The antibody Fv in this run covered a patch of strands and loops on DNA polymerase V from Verrucomicrobiota, where charged and hydrophobic side chains lay close together. The structures and every effect on binding described here came from computer prediction, not bench experiments.

Target, possibly a single domain: MRLTPESLGISNRTACFAVRVRGSSMIGAGILDGDLALLEKKKPREGQIVAALIDGECTLKRLIWDSRLGHVLRSENPDFADLRPVQDLTVQGVLVAIVRKVE

Starting design: VH: EVQLQQSGAELVRPGASVKLSCTASGFDITDDYMHWVKQRPEQGLEWIGRIHPKHGNIEYDPSFQGKATITADTSSNTAYLELSSLTSEDTAVYYCTRLDPFYIEPDDYWGQGTSVTVSS VL: DIQMTQSPASLSASVGETVTITCRASGNIYRKLAWYQQKQGKSPQLLVYNADNLADGVPSRFSGSGSGTQYSLKINSLQPEDFGSYYCQHVGFIFRLTFGGGTKLEVK

Predicted structure:
């Protein structure tokens, strides 16, 4: 099977980028250190995993609604604190695929 | 494409109420915060408040508490602004707008505005 | 709550001049500031987002700068179509919109 942007559900190839996952903040979502994360530059929706830029480093968080706090960015690891959208951070894109080499 | 179509101009008497509408096309209002903004003649822009139509979460600027009521109807993809107990201070153009404050690229859209004139 | 103080309130300039409009925030807004242009009778149009990024289709004679509490919009070599009103805008906690008081840019 050939992996193409279309086969991965990517709608705009020129608005895509990749980052290497570092650390364990998303292990609850099955995203591991060393994974290649493929992202699309688009507006995020609730429930999606997004790339957030914090102190020059890109990290993955889930965009969620909290009934008390409104929208927050949450790690998929209980050892990590939530990041609120009004802090010094910027959403870079929406996660569309994880590529992990298995040999 | 994305458009915000606002209802037509209103000429109303003091003490009355008016309800303005803003219908979205090209996106689902449940995906976004919908805002209302006031602009009095030859004056600046004033934020009235906003709603998240999916969650029903509403916030008003304190100066519009008791004056403005923001609602939404997700089945018609429409946001509403109701203004009560109208005075000459309410004579303004009212805009609806969609803004996303945390995404790096802009996704803002403004309605064409609705003129409200309060005259005795 | 964050307040935005925009200056000057009005400005007269000739075609070809360079002008600068400033906004001061009452607290750190982390470069989450936009600039809008409004022509008479029209809705506001986005010029700059995130302090220094030009929106699509905006001429390069416009530039934004600043950090912390101090921000500026610079217009190099004014063109006839640049006259109108300008607003800075911040989106804060709980998604409140805060606007500067505006700057009316008029032809001299």
């Amino acid at each position: 099977m050939r992996l193409t942007p279309e086969s991965l559900g990517i709608s705009n190839r020129t608005a895509c980028f990749a980052v290497r996952v570092r650390g364990s903040s998303m292990i609850g979502a099955g995203i591991l250190d060393g994974d290649l994360a493929l992202l699309e530059k688009k507006k995020p929706r609730e429930g999606q995993i997004v790339a957030a830029l914090i102190d020059g480093e890109c990290t993955l968080k889930r965009l969620i609604w909290d009934s008390r706090l409104g929208h927050v960015l949450r790690s998929e690891n209980p050892d990590f604190a939530d990041l609120r959208p009004v802090q010094d951070l910027t959403v870079q894109g929406v996660l569309v695929a994880i590529v992990r080499k298995v040999e | 494409e994305v458009q915000l179509q606002q209802s037509g101009a209103e000429l109303v008497r003091p003490g009355a109420s008016v309800k303005l509408s803003c219908t979205a096309s090209g996106f689902d209002i449940t995906d976004d915060y919908m805002h209302w903004v006031k602009q009095r003649p030859e004056q600046g822009l004033e934020w009235i408040g906003r709603i998240h139509p999916k969650h029903g979460n509403i916030e008003y600027d304190p100066s519009f508490q008791g004056k403005a009521t923001i609602t939404a109807d997700t089945s018609s993809n429409t946001a509403y602004l109701e203004l009560s107990s109208l005075t000459s201070e309410d004579t303004a153009v009212y805009y609806c707008t969609r803004l996303d404050p945390f995404y790096i690229e802009p996704d803002d859209y403004w309605g064409q505005g609705t003129s409200v004139t309060v005259s005795s | 709550d964050i307040q935005m103080t925009q200056s000057p309130a009005s400005l007269s300039a000739s075609v070809g001049e360079t002008v600068t409009i400033t906004c001061r925030a009452s607290g750190n807004i982390y470069r989450k500031l936009a600039w809008y242009q409004q022509k008479q009778g029209k809705s506001p149009q986005l010029l700059v987002y995130n302090a220094d990024n030009l929106a699509d289709g905006v001429p390069s004679r416009f530039s934004g700068s600043g950090s912390g509490t101090q921000y500026s919009l610079k217009i190099n070599s004014l063109q006839p179509e640049d006259f109108g009103s300008y607003y800075c805008q911040h989106v804060g906690f709980i998604f409140r919109l805060t606007f500067g008081g505006g700057t009316k840019l008029e032809v001299k």

H: and L: mark the antibody's heavy and light chains, each numbered sequentially; unprefixed residues belong to the target. The baseline means the best design so far, initially the starting one.

Trial 1 put arginine in place of H:Tyr33, aspartate in place of H:Phe102 and leucine in place of H:Ile104, and scored far below the baseline. No reliable pose emerged. H:Tyr33 had hydrogen-bonded to His71, H:Ile104 had touched Thr90, and H:Phe102 had rested on Leu63 and Val91. A charge probably suited that greasy spot poorly, though no edit was isolated.

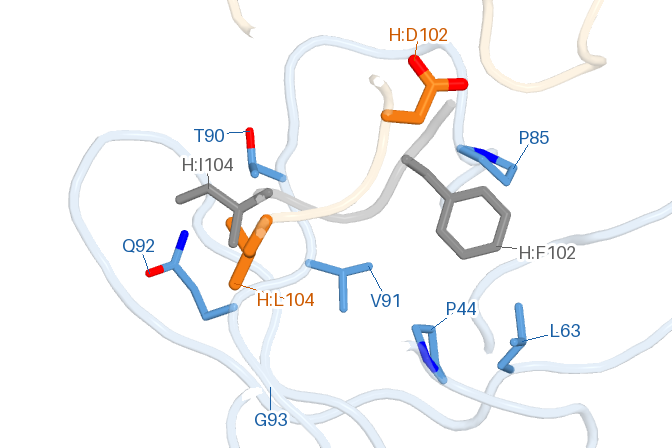
Aspartate at H:102 and leucine at H:104, overlaid on the earlier pose near Leu63, Thr90 and Val91, with old side chains gray, new ones orange and target residues blue. Dashes in these pictures mark polar contacts in a single prediction; only those that persist from model to model count as bonds in the text.

Trial 2 combined glutamine in place of H:His52, glutamate in place of H:His55 and tyrosine in place of H:Asp107, and was predicted to impair binding severely. Its placement was uncertain. H:His52 had contributed little contact, but H:His55 had hydrogen-bonded to Glu46, which might repel a glutamate, and H:Asp107 had formed a salt bridge with Lys43.

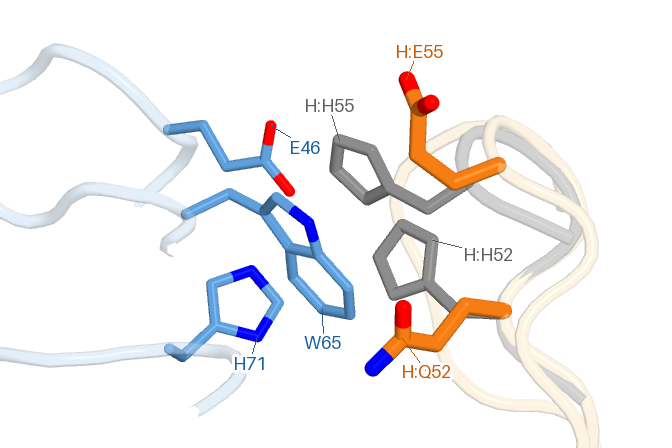
Glutamine at H:52 and glutamate at H:55, overlaid on the earlier pose beside Glu46, Trp65 and His71.

Trial 3, tyrosine in place of H:His52, was expected to enhance affinity and became the baseline. The histidine in CDR-H2 had only grazed Glu46 and His71, whereas the larger ring lay against Trp65 and His71. Aromatic packing plausibly helped, although the pose also shifted, rearranging CDR-H3 contacts.

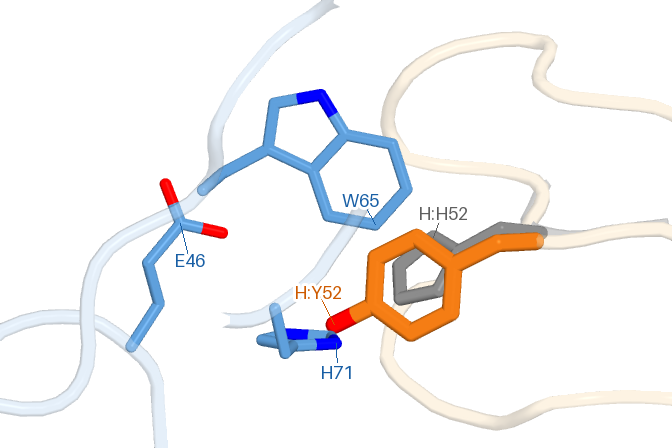
Tyrosine at H:52 with Glu46, Trp65 and His71.

Trial 4 brought leucine in place of H:Phe102, valine in place of H:Ile104 and tyrosine in place of L:Phe93. It was predicted to improve binding, and all three were kept. As the pose moved again, H:102 traded Pro44, Leu63 and Pro85 for His71 and Leu89, while H:104 left Lys41, Lys42 and Pro44 for Thr90 and Gln92. Both still touched Val91 and now made backbone hydrogen bonds to it, as paired strands do. L:93 went from touching Arg84 to hydrogen-bonding with His71. The credit could not be divided.

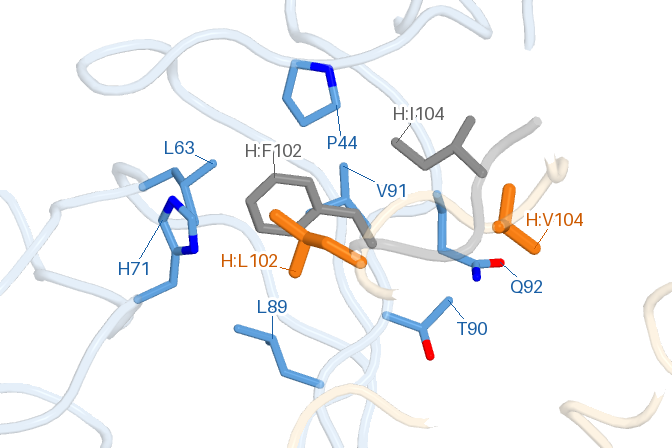
Leucine at H:102 and valine at H:104 near His71, Leu89, Thr90, Val91 and Gln92.

In trial 5, tryptophan in place of L:Tyr30 was predicted to be neutral and was not adopted. Both rings covered Asp55, Gly56, Gln87 and Asp88, so the tyrosine's lost hydrogen bond to Gln87 seemed dispensable.

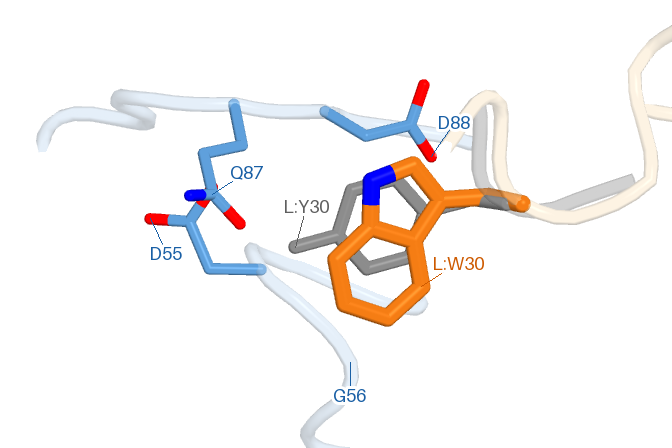
Tryptophan at L:30 with Asp55, Gly56, Gln87 and Asp88.

Trial 6 paired arginine in place of H:Asn57 with serine in place of L:Gly92, scored above the baseline, and replaced it. The arginine leaned on Trp65, as the asparagine had; the glycine had brushed Asp88, and the serine made no lasting contact. Arginine can stack well on an indole ring, but the contacts did not explain the gain.

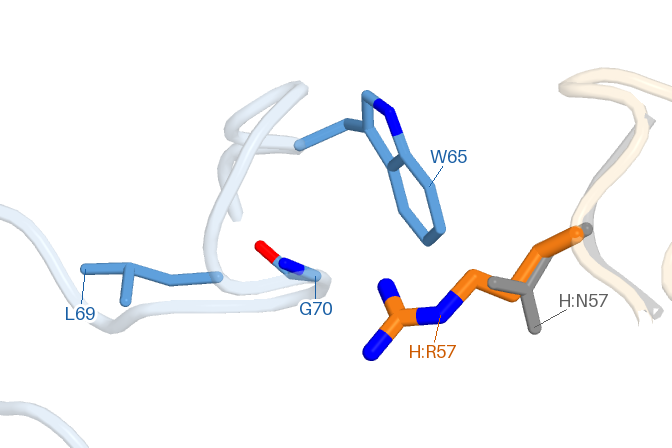
Arginine at H:57 near Trp65, Leu69 and Gly70.

Glutamate in place of H:Tyr103, in trial 7, was expected to reduce affinity sharply. This CDR-H3 tyrosine had hydrogen-bonded to the backbone of Lys41 and Lys42 and lain across Lys42, Lys43, Pro44 and Val91. Glutamate touched only Lys43, and the pose shifted. Apparently an opposite charge could not replace the ring's fit against this lysine-rich loop.

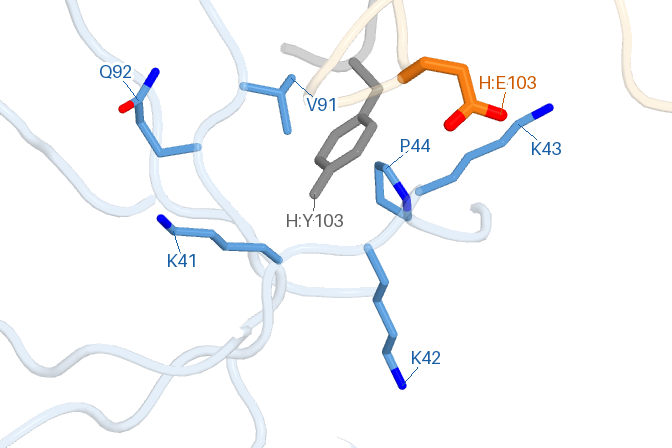
Glutamate at H:103 beside Lys41, Lys42, Lys43 and Pro44.

Trial 8 put tyrosine in place of L:Ile94 and was predicted to diminish binding. The isoleucine in CDR-L3 had fitted along Pro85, Val86, Gln87 and Asp88. Tyrosine added hydrogen bonds to His71 and Asp88 but let go of Val86 and Gln87, and H:Tyr52 lost a hydrogen bond to Glu46. The extra bulk may have disturbed the surrounding fit.

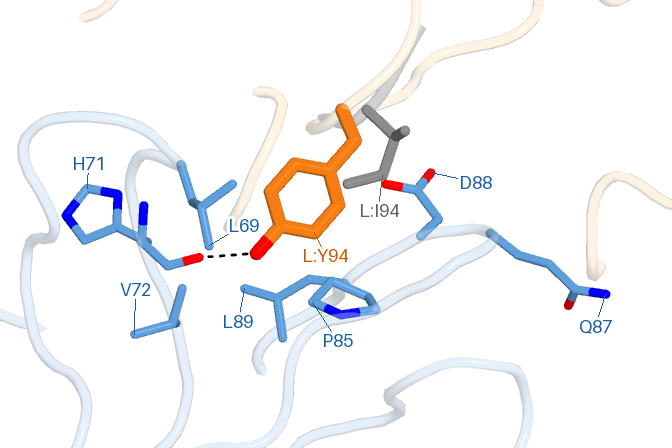
Tyrosine at L:94 among His71, Pro85, Gln87, Asp88 and Leu89.

With alanine in place of H:Val104, trial 9 scored level with the baseline, which stayed. Packing on Thr90 and Val91 disappeared, but the Gln92 contact and the backbone hydrogen bond to Val91 survived, suggesting that the main chain mattered most here.

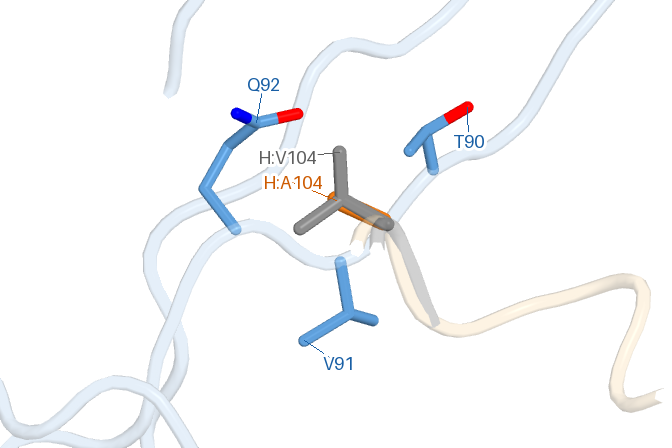
Alanine at H:104 with Thr90, Val91 and Gln92.

Trial 10, valine in place of L:Tyr93, left predicted binding about unchanged and was set aside. Valine scarcely reached His71 and Leu89, forfeiting the tyrosine's packing and hydrogen bonds, and H:Asp100 lost its salt bridge to Lys43. Either these counted for little, or a new contact between H:Leu102 and Leu63 compensated.

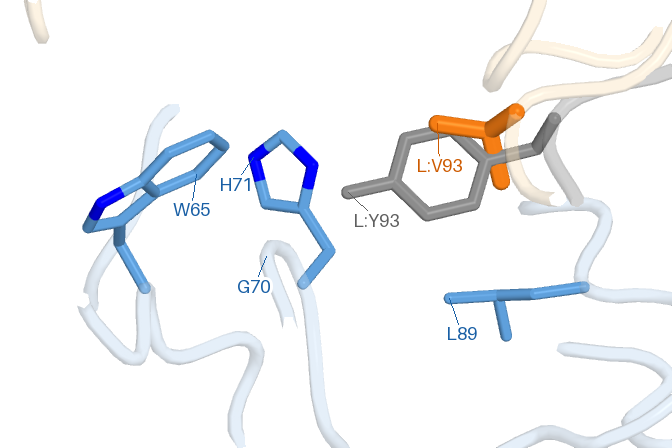
Valine at L:93 near His71 and Leu89.

Trial 11 revisited tryptophan in place of L:Tyr30 on the newer baseline, and was again predicted to be neutral. The same packing remained without the Gln87 hydrogen bond, and tyrosine was retained.

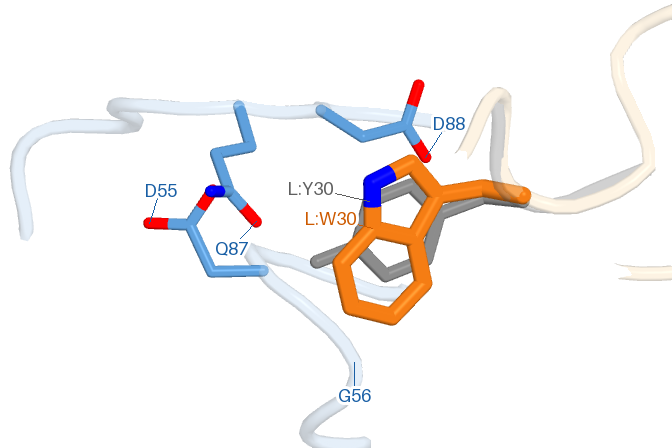
Tryptophan at L:30 beside Asp55, Gly56, Gln87 and Asp88.

Tyrosine in place of H:Arg57 was predicted to be deleterious in trial 12. Both side chains rested on Trp65, so contact alone did not account for the drop. Arginine's charge or flexibility may have mattered, though a salt bridge elsewhere, from L:Lys32 to Asp88, also vanished.

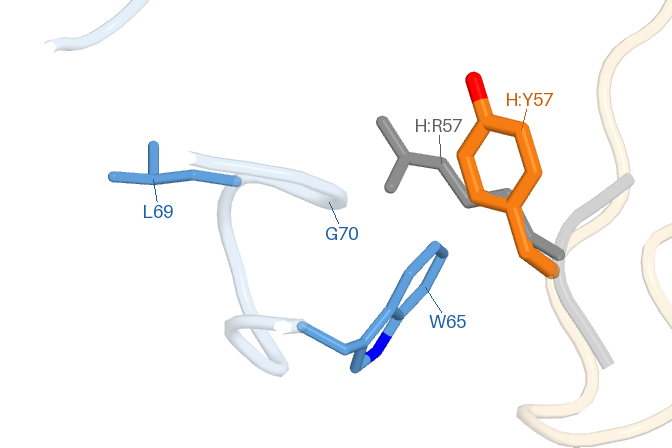
Tyrosine at H:57 near Trp65, Leu69 and Gly70.

Trial 13 introduced valine in place of H:Pro106 and arginine in place of L:Lys32. The pair was predicted to boost binding and was carried forward. Neither residue at H:106 held a steady target contact. The arginine packed against Thr90, giving up the lysine's hydrogen bond to it and salt bridge to Asp88, while H:Asp31 gained a backbone hydrogen bond with Lys43. The cause of the gain remained unclear.

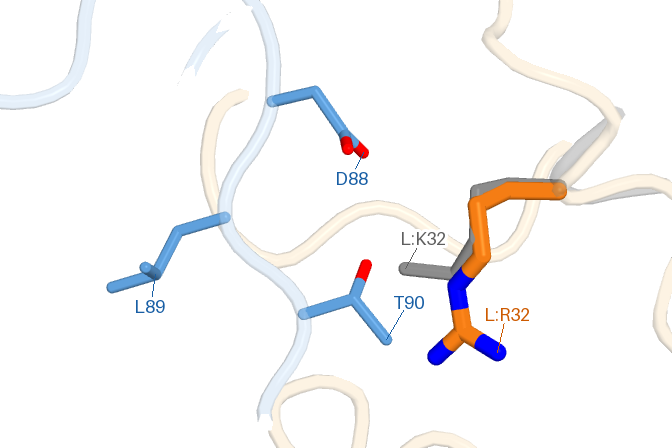
Arginine at L:32 with Asp88, Leu89 and Thr90.

Trial 14, with threonine in place of H:Tyr52 and alanine in place of H:Leu102, scored far below the baseline. No dependable pose was found. The tyrosine had bridged Glu46, Trp65 and His71, and the leucine had covered His71, Leu89 and Val91. Shrinking both probably removed too much central packing.

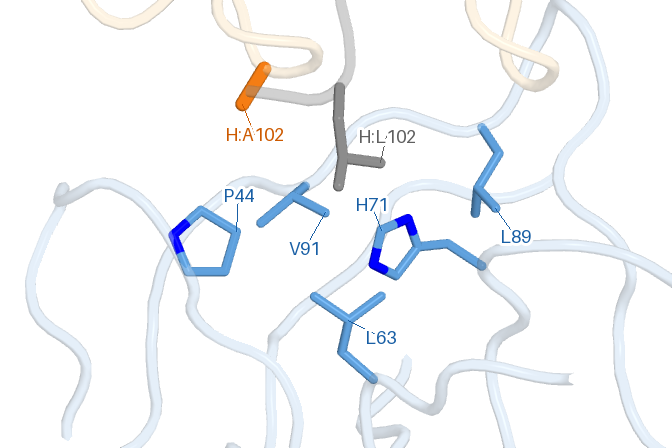
Alanine at H:102, with Leu63, His71, Leu89 and Val91.

Trial 15 placed leucine in place of H:Tyr33 and aspartate in place of H:Tyr103, and was expected to reduce affinity greatly. H:Tyr33 had by then only skimmed His71, and leucine made no stable contact. Aspartate kept just Lys43, losing the hydrogen bonds to the loop backbone. The resemblance to trial 7 made H:103 the likelier cause.

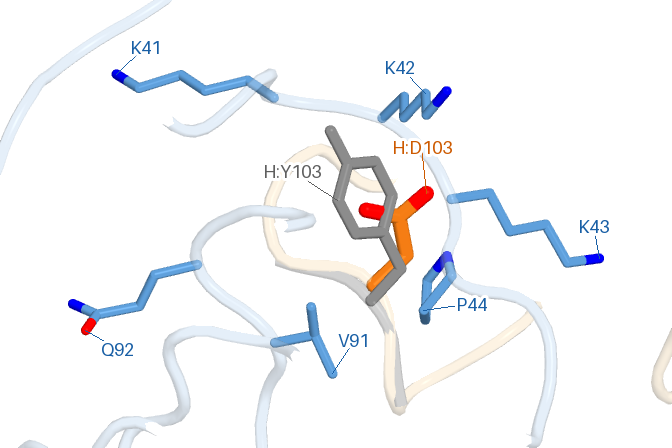
Aspartate at H:103 beside Lys41, Lys42, Lys43 and Pro44.

In trial 16, tyrosine in place of H:Asp32 and threonine in place of H:Asp100 were predicted to impair binding heavily. The complex could not be modelled with confidence. Both aspartates had formed salt bridges with Lys43, so removing them together probably left its charge poorly matched.

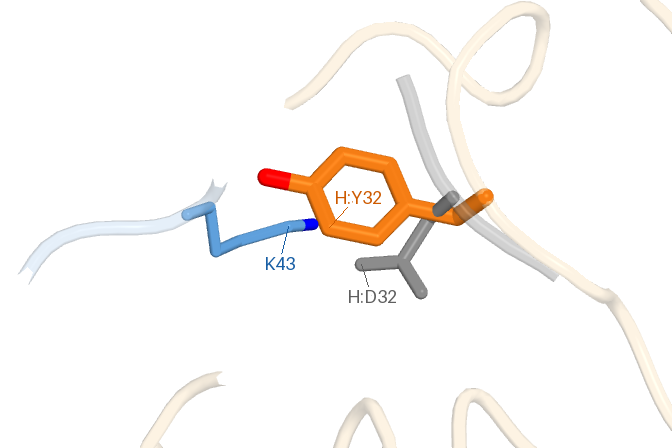
Tyrosine at H:32, overlaid on the earlier pose next to Lys43.

The best design was that of trial 13, which scored far above the start and had a confidently predicted interface. It carried the edits H:Tyr52, H:Arg57, H:Leu102, H:Val104, H:Val106, L:Arg32, L:Ser92 and L:Tyr93.

Final design: VH: EVQLQQSGAELVRPGASVKLSCTASGFDITDDYMHWVKQRPEQGLEWIGRIYPKHGRIEYDPSFQGKATITADTSSNTAYLELSSLTSEDTAVYYCTRLDPLYVEVDDYWGQGTSVTVSS VL: DIQMTQSPASLSASVGETVTITCRASGNIYRRLAWYQQKQGKSPQLLVYNADNLADGVPSRFSGSGSGTQYSLKINSLQPEDFGSYYCQHVSYIFRLTFGGGTKLEVK

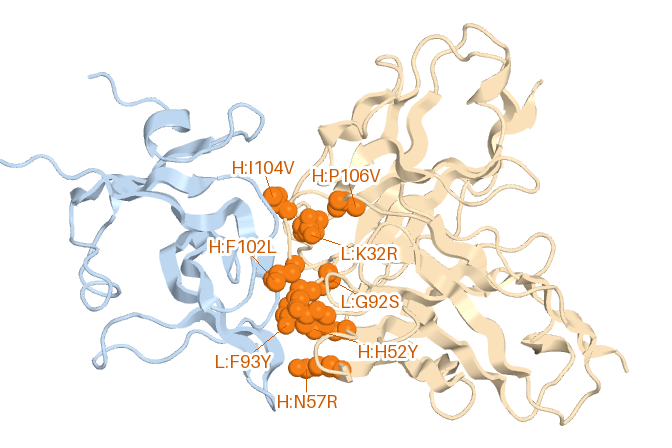
The final complex, with the target pale blue, the binder pale orange and side chains that differ from the start as orange spheres.

For this target, the predictions favored tyrosine at H:103 against the Lys41–Pro44 loop and tyrosine at H:52 against Trp65 and His71, the two best-supported choices. Evidence from combined edits also pointed to a sizeable hydrophobic residue at H:102, aspartates at H:32 and H:100 around Lys43, and a hydrogen-bond donor at H:55 facing Glu46. Backbone pairing with Val91 ran through H:102 and H:104. Arginine was preferred to tyrosine at H:57, and isoleucine to tyrosine at L:94, while H:104 and L:93 tolerated smaller side chains and L:30 accepted either ring tried.

The predictions argued against acids at H:103, charging or shrinking H:102, and stripping the acidic partners from Lys43. Added hydrogen bonds did not guarantee better predicted binding when the existing fit was disturbed.